Engineer: The target is a DNA-binding response regulator, with this sequence: MTTLLIADDHPLFREALRGAVQRVIPGVQLFEADSVEALYALADQHNDADLVLMDLNMPGAQGFNALVHMRSLHPQLPVVVVSAREEATVMRRALDHGALGFIPKSADSDTIGHALGTILDGETWAPPEAHNVPPTGSEEREVGQRLRELTPQQFRVLQMLGAGRLNKQIAYDLNVSEATIKAHVTAILRKLGVTNRTQAVLMAGKLAIDDDAIVLPPEED

The starting minibinder is: SKRERWLKMKLRMAAEWVVKTYNFPPDTLEMIKDLIKKFVDKLVNEGVSDEDKEDFERDLEYYIRELEKDIPTFVDALKHFLKVFKALKAEQ

The predicted pose of the binder on its target:
């Protein structure tokens, strides 16, 4: 029996995707999430699922950070990105950060079926234009690799840091001492190869997609 | 076959999970080691306050809870790898 996890916060699209998947894979068991947090819980519950279909535009996703985090927490779960963002660079970046495929939300059921069949045959699948652009830059790929080395709790602390939480607030939320949070921050900085929390947050910002991107100041002075 | 190619990819991914989860307990163990060493060093060399004792207890209980998650996750990764291996073996 084939088990799929579907993560998308748009109810009508989830319903359409469910229908297309069921038509192509009769007897498929589907579990659904409408946020990144719900997806992480669902993946914990179904850690032997055959495939994850995830949208990058959900509460908590922050561009490719959610994909990288899923690959880090559940490297055994094949992930396919399903997205309304159809720029070839977005497709290539998804593949370069470890997605096994990229399905545009504009795809019809025949295309979805072909893509899923290809992926379940052990191959990657994306629209052809994904291969007409250069590989993702080495700096962004390295950021993704380093973020994949964080433990689940280290990711949680990094997310709280990115939200502007003070160490004292994080310590309270996790019921630990402030000194222990400082130790977590030190470990996170070491794994990311940076020297302070601002650099760590900016590093994770390199995985943003343009519409959600932090606009970096010009490098001039 | 196509099924065999799929299962070989799943096995590679399952192996990645085994390797990843093996590292979870060592990260937690390193934090526990540092916590205990710092507390004991302070106790022996300087003395500790009631607040120091409460912080240490909370932190150690937290790390115990983290290990209680990490060790079963490693076992789950091994079980998953074995399941995929058995499926591949049956296909060959």
């Amino acid at each position: 029996m084939t088990t799929l996890l579907i993560a998308d916060d748009h109810p009508l699209f989830r319903e359409a995707l469910r229908g297309a998947v069921q038509r192509v894979i009769p007897g498929v068991q589907l579990f659904e999430a409408d946020s990144v947090e719900a997806l992480y819980a669902l993946a914990d519950q179904h850690n032997d699922a055959d495939l994850v279909l995830m949208d990058l535009n959900m509460p908590g996703a922050q561009g490719f950070n959610a994909l990288v985090h899923m690959r880090s927490l559940h490297p055994q779960l094949p992930v396919v990105v399903v997205s309304a963002r159809e720029e070839a660079t977005v497709m290539r970046r998804a593949l370069d950060h470890g997605a096994l495929g990229f399905i545009p939300k504009s795809a019809d059921s025949d295309t979805i079926g072909h893509a899923l069949g290809t992926i379940l045959d052990g191959e990657t699948w994306a629209p052809p234009e994904a291969h007409n652009v250069p590989p993702t830059g080495s700096e962004e790929r390295e950021v993704g690799q380093r973020l994949r080395e964080l433990t689940p709790q280290q990711f949680r602390v990094l997310q709280m840091l990115g939200a502007g939480r003070l160490n004292k607030q994080i310590a309270y939320d996790l019921n630990v001492s402030e000194a222990t949070i400082k130790a977590h921050v030190t470990a996170i900085l070491r794994k990311l190869g940076v020297t302070n929390r601002t650099q760590a947050v900016l590093m994770a910002g390199k995985l943003a997609i343009d519409d959600d991107a932090i606009v970096l100041p010009p490098e001039e002075d | 076959s196509k099924r065999e190619r799929w299962l070989k990819m799943k096995l590679r991914m399952a192996a990645e999970w085994v390797v990843k989860t093996y590292n979870f307990p060592p990260d937690t163990l390193e934090m526990i080691k540092d916590l205990i060493k710092k507390f004991v060093d302070k106790l022996v060399n300087e003395g500790v306050s009631d607040e120091d004792k409460e912080d240490f207890e909370r932190d150690l209980e937290y790390y115990i809870r983290e290990l209680e998650k990490d060790i079963p996750t490693f076992v789950d990764a091994l079980k998953h790898f074995l399941k995929v291996f058995k499926a591949l073996k049956a296909e060959q």

Analyst: Every structure and effect on binding here comes from computational prediction, not measurement.

Engineer: The first round makes K2R and W6L in the binder's first helix. Lys2 forms a salt bridge with target Asp121, and Trp6 rests on target Ile119, Leu120 and Gly122. What happens?

Analyst: Predicted binding is weaker, so the starting design remains the template for further mutations. Arg2 keeps the bridge, but Leu6 misses Ile119, and binder Arg5 and Lys10 lose hydrogen bonds to the target backbone. Removing the large ring may be responsible, though neither mutation is tested alone.

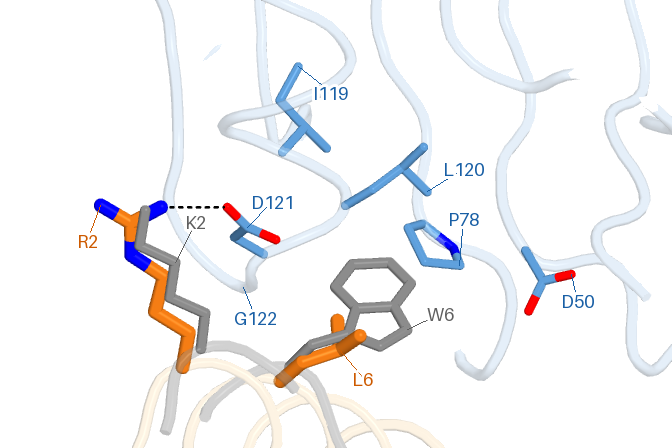
W6L and K2R near target Ile119 to Gly122, with old side chains gray, new ones orange and target residues blue. Throughout, dashed lines are the polar contacts of just the one model drawn; only those that persist from model to model count as bonds in the text.

Engineer: What about K10N with W17Y? Lys10 hydrogen-bonds to the target's Ala49 backbone and touches Pro78, while Trp17 covers target Asn47, Pro75 and Gln76.

Analyst: Predicted affinity is lower. Asn10 only grazes the target, and Tyr17 loses Asn47. Both replacements probably lack the necessary reach.

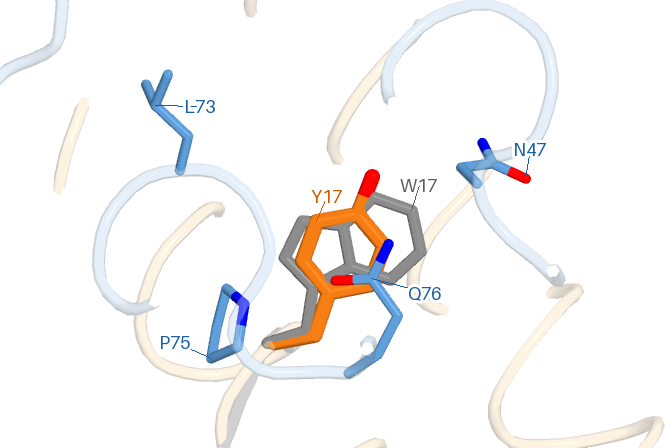
W17Y beside target Asn47, Pro75 and Gln76.

Engineer: And M13L with D27T? Met13 lies against target Gln76 and Pro78; Asp27 touches target Thr151 and pairs with Lys191.

Analyst: Predicted binding is essentially unchanged, and the template stays. Leu13 keeps the same partners, while Thr27 retains Thr151 without the salt bridge. New contacts, including a bridge from binder Lys10 to target Asp50, may compensate.

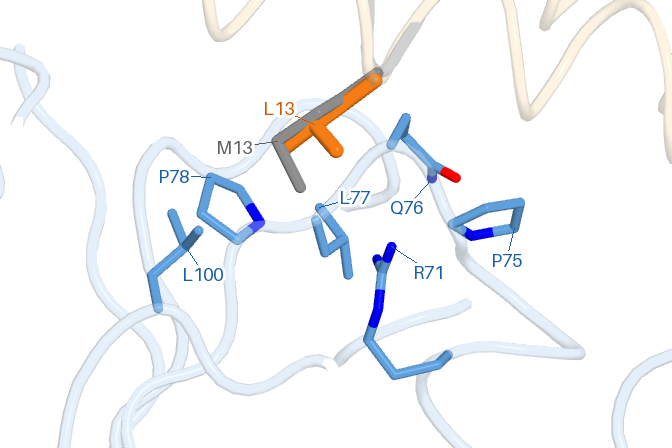
M13L beside target Gln76 and Pro78.

Engineer: Next come W17F and D27L, changing the ring on target Asn47, Pro75 and Gln76 and the acid paired with target Lys191.

Analyst: That pair is predicted to bind worse. Phe17 loses Asn47, Leu27 cannot form the bridge, and binder Met31 leaves target His184. The smaller ring and missing charge could both contribute.

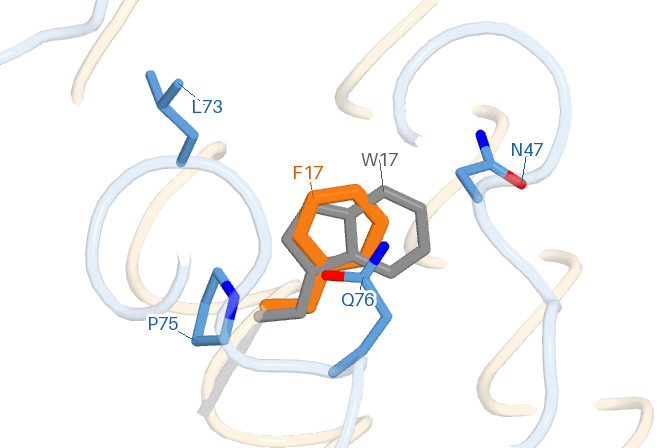
W17F near target Asn47, Pro75 and Gln76.

Engineer: What does K10L do alone, replacing the lysine that reaches target Ala49 and Pro78?

Analyst: Predicted binding is much weaker, and the binder cannot be placed reliably. Leucine's side chain donates no hydrogen bond, which suggests that the polar link to the target backbone matters.

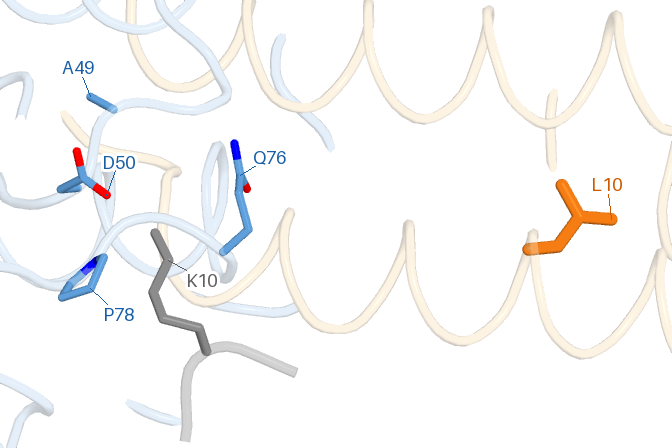
K10L overlaid on the template's pose, near target Ala49, Asp50 and Pro78.

Engineer: How about D27E and K89R? Asp27 meets target Thr151 and Lys191, while Lys89, in the binder's second helix, has no consistent target partner.

Analyst: Predicted affinity is higher, and both mutations enter the template. Glu27 keeps the same contacts, and Arg89 still has no regular partner. The longer acid might reach Lys191 more comfortably, but the contacts don't explain the gain.

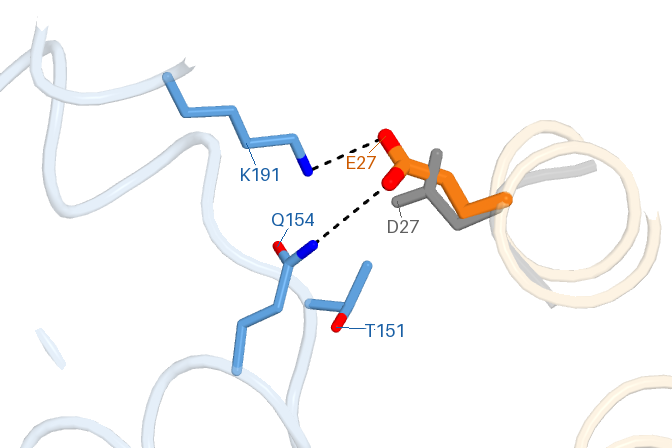
D27E beside target Thr151 and Lys191.

Engineer: In that second helix, Tyr62 hydrogen-bonds to target Gln153 and His184 and touches Val176. What does Y62T do?

Analyst: It is computed to be unfavorable. Thr62 keeps only Val176, and binder Tyr63 loses target Thr180. Threonine also has a hydroxyl, but probably holds it too close to the helix to make those bonds.

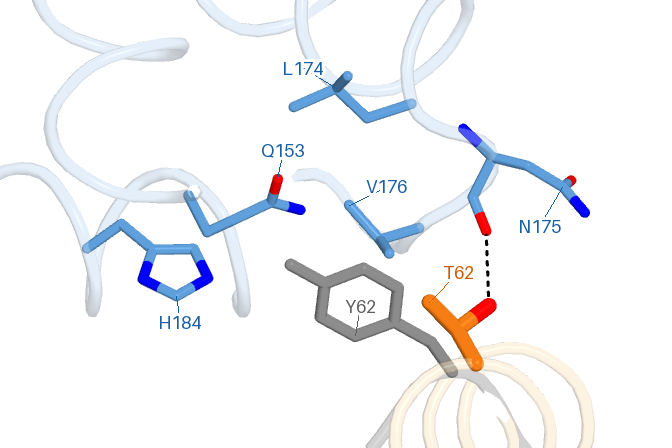
Y62T among target Gln153, Val176 and His184.

Engineer: And D55Q with H80N? Asp55 sits against target Ser177, and His80 against target Asp48 and Gln76.

Analyst: The variant is predicted to bind worse. Gln55 still meets Ser177, whereas Asn80 hardly reaches the histidine's partners. Lost ring packing is a plausible cause, although the binder also gives up a charge at 55.

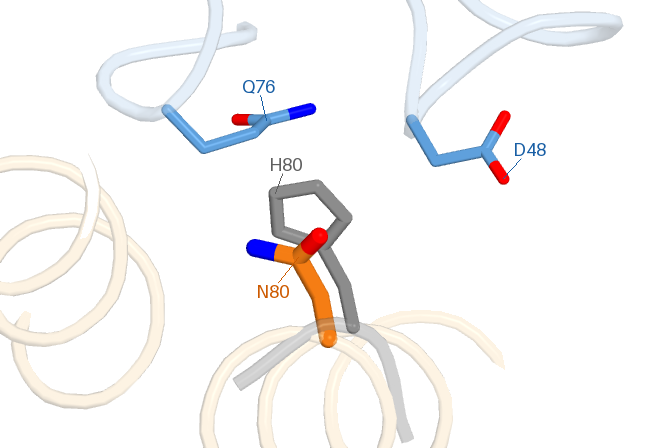
H80N beside target Asp48 and Gln76.

Engineer: This round combines W17S and F24I. Trp17 lies across target Asn47, Pro75 and Gln76, and Phe24 across target Thr151 and Pro152.

Analyst: Predicted affinity is far lower, with no dependable arrangement of the complex. Aromatic rings often stack well on proline, so removing both may cost considerable packing.

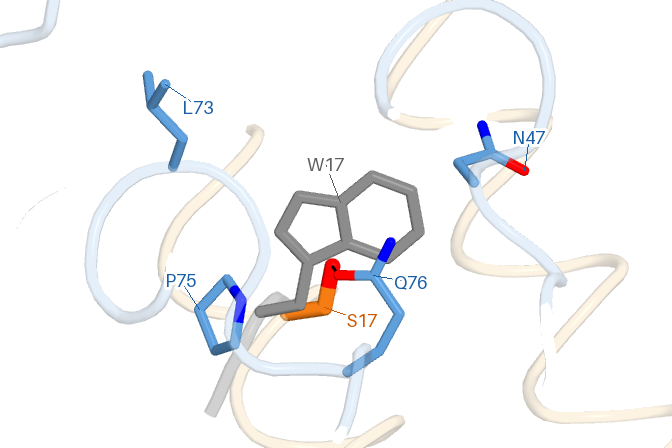
W17S near target Asn47, Pro75 and Gln76.

Engineer: What of A14E and K20R? Ala14 just brushes target Gln76, while Lys20 hydrogen-bonds to target Ser72 and the Arg148 backbone.

Analyst: Together they are computed to be strongly unfavorable. Glu14 presses against Gln76; Arg20 keeps the Ser72 backbone bond and meets target Pro75, but loses Arg148. Despite new hydrogen bonds elsewhere, binder Lys10 and Lys83 lose their links to target Ala49 and Asp48, respectively. The added bulk may shift the fit.

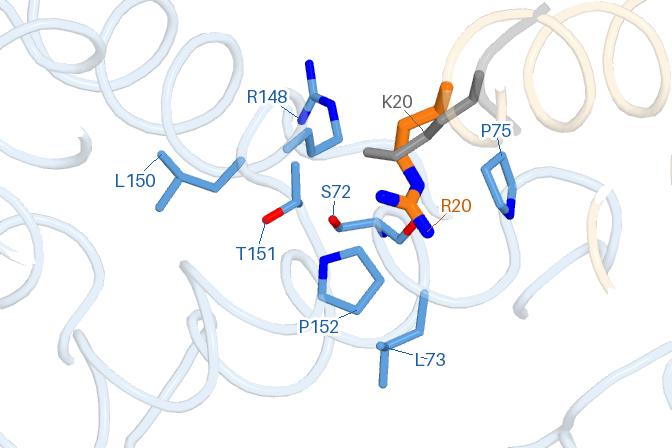
K20R among target Ser72, Pro75 and Arg148.

Engineer: Binder Arg5 bonds to the target's Asp121 backbone, touches Gly122 and forms a salt bridge with Glu123. How does R5A fare?

Analyst: It is predicted to bind far worse, and its placement becomes uncertain. Alanine offers neither the charge nor the side-chain hydrogen bonding that this acidic patch appears to favor.

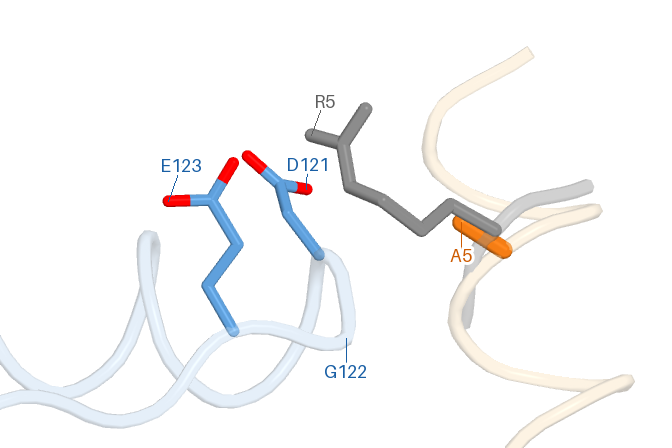
R5A beside target Asp121, Gly122 and Glu123.

Engineer: D41E and D52S change a residue in each binder helix, neither in regular contact with the target. What follows?

Analyst: Predicted binding is much weaker, and no trustworthy pose emerges. The contacts don't account for this; an effect on the binder's own fold is only a possibility.

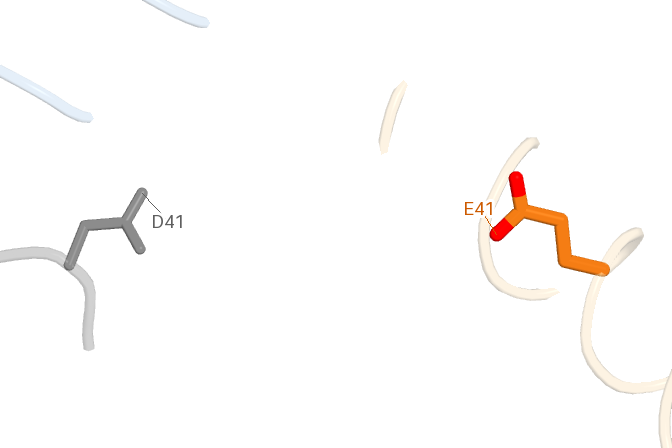
D41E overlaid on the template's pose, with no target residue close enough to draw.

Engineer: What about R5F and M31F? Arg5 engages target Asp121 through Glu123, and Met31 rests on target Ala183 and His184.

Analyst: Predicted affinity is far lower. Phe5 merely skims Asp121, Phe31 keeps only Ala183, and binder Tyr62 loses its bond to His184. Alongside R5A, this suggests that bulk cannot replace arginine's polar contacts, though Phe31 may share the blame.

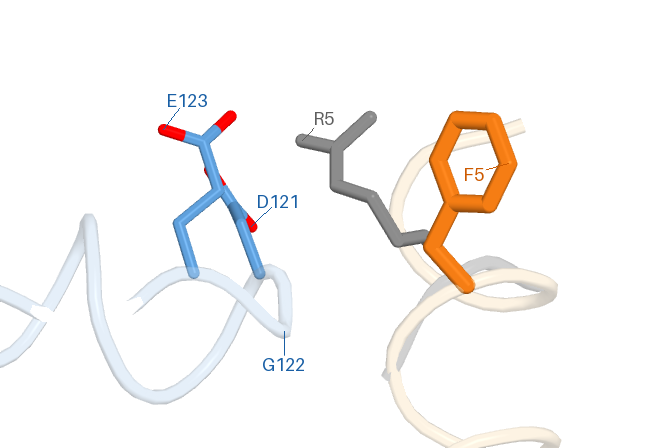
R5F near target Asp121, Gly122 and Glu123.

Engineer: And M13Q, where methionine lies on target Gln76 and Pro78?

Analyst: That mutation is computed to be unfavorable. Gln13 touches the same residues, so the contacts alone give no reason. Since leucine is tolerated alongside D27T, this position probably prefers a nonpolar side chain.

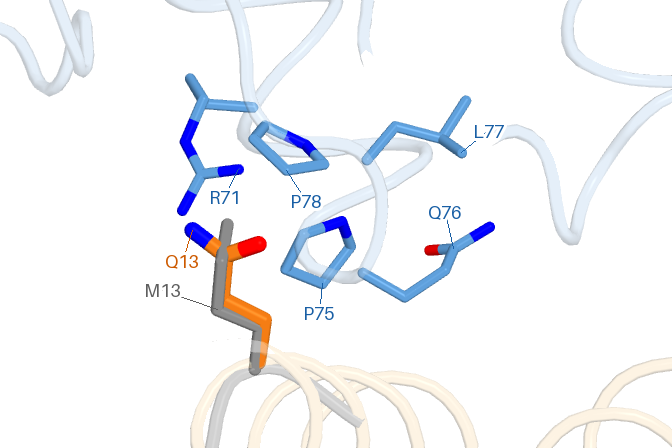
M13Q beside target Gln76 and Pro78.

Engineer: Next are K10M and A14L. Lys10 contacts target Ala49 and Pro78, and Ala14 lightly touches target Gln76.

Analyst: The pair is predicted to bind much worse, with no reliable docking position. Methionine, like leucine at 10, lacks the charged tip, and Leu14 might add crowding.

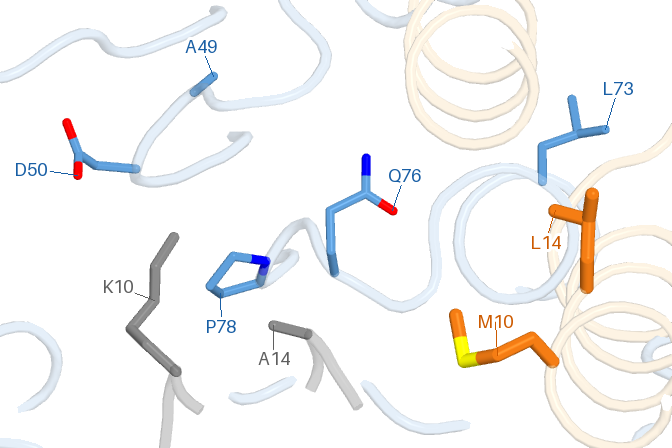
K10M and A14L overlaid on the template's pose, near target Ala49, Gln76 and Pro78.

Engineer: How does K20S fare, given that lysine's hydrogen bonds to target Ser72 and Arg148?

Analyst: Predicted binding is weaker. Ser20 makes only glancing contact with target Pro75 and seems too short to span the gap to those partners.

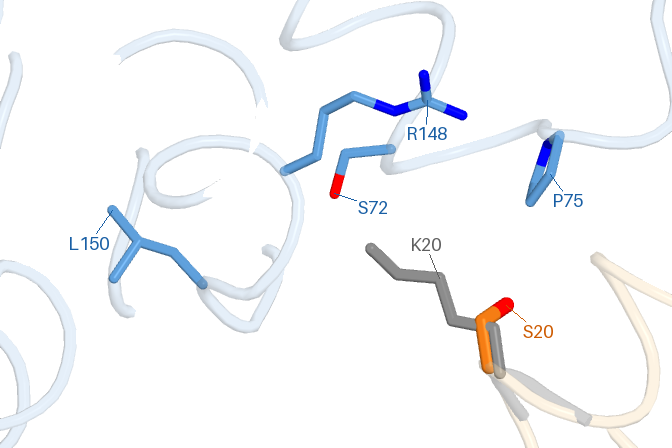
K20S among target Ser72, Pro75 and Arg148.

Engineer: What about K10R, at the lysine that bonds to the target's Ala49 backbone and leans on Pro78?

Analyst: Predicted binding is stronger, and this becomes the template. Arg10 keeps those contacts and adds a salt bridge and backbone hydrogen bond with target Asp50. Its broad, positive tip can probably engage neighboring oxygens in a way that asparagine, leucine and methionine cannot.

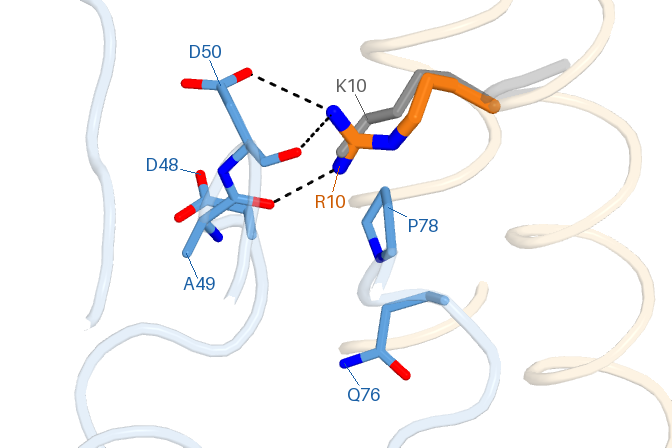
K10R beside target Ala49, Asp50 and Pro78.

Engineer: And F24W with P72K? Phe24 covers target Thr151 and Pro152, while binder Pro72, in the second helix, has no lasting target contact.

Analyst: They are computed to be favorable, and both are kept. Trp24 also reaches target Leu73, while Lys72 gains no consistent partner. Some contacts disappear, including binder Tyr62's bond to target Gln153. The wider ring may pack better, and replacing proline may steady the helix, but the effects cannot be separated.

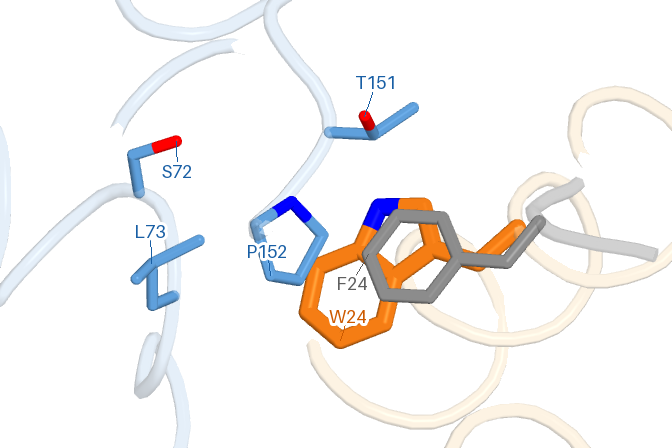
F24W among target Leu73, Thr151 and Pro152.

Engineer: Which design is best overall?

Analyst: The one carrying K10R, F24W, D27E, P72K and K89R. Its modelled interface is confident, and it is predicted to bind far better than the start: SKRERWLKMRLRMAAEWVVKTYNWPPETLEMIKDLIKKFVDKLVNEGVSDEDKEDFERDLEYYIRELEKDIKTFVDALKHFLKVFKALRAEQ

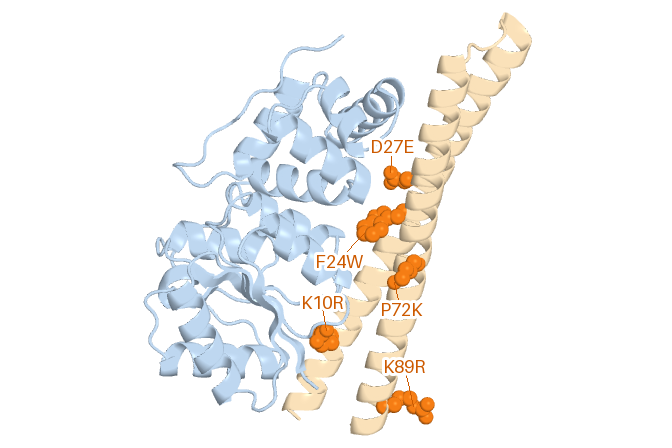
The final complex, with the target pale blue, the binder pale orange and side chains that differ from the start as orange spheres.

Engineer: So what does this target want from a binder?

Analyst: Along the first helix, the predictions favor long, positive side chains: Arg5 for target Asp121 and Glu123, Arg10 for target Ala49 and Asp50, and Lys20 for target Ser72 and the Arg148 backbone. They also favor a nonpolar residue at 13. On evidence from paired mutations, they prefer tryptophans at 17 and 24, against target Pro75 and Pro152, and glutamate at 27, facing target Lys191. On the second helix, Tyr62 supplies a far-reaching hydroxyl for target His184.

The predictions argue against removing the charge at binder positions 5 and 10 or shortening 20 and 62. More tentatively, they disfavor shrinking Trp6, Trp17 or His80, enlarging Ala14, and assuming that binder residues outside the interface, such as Asp41 and Asp52, are free to change.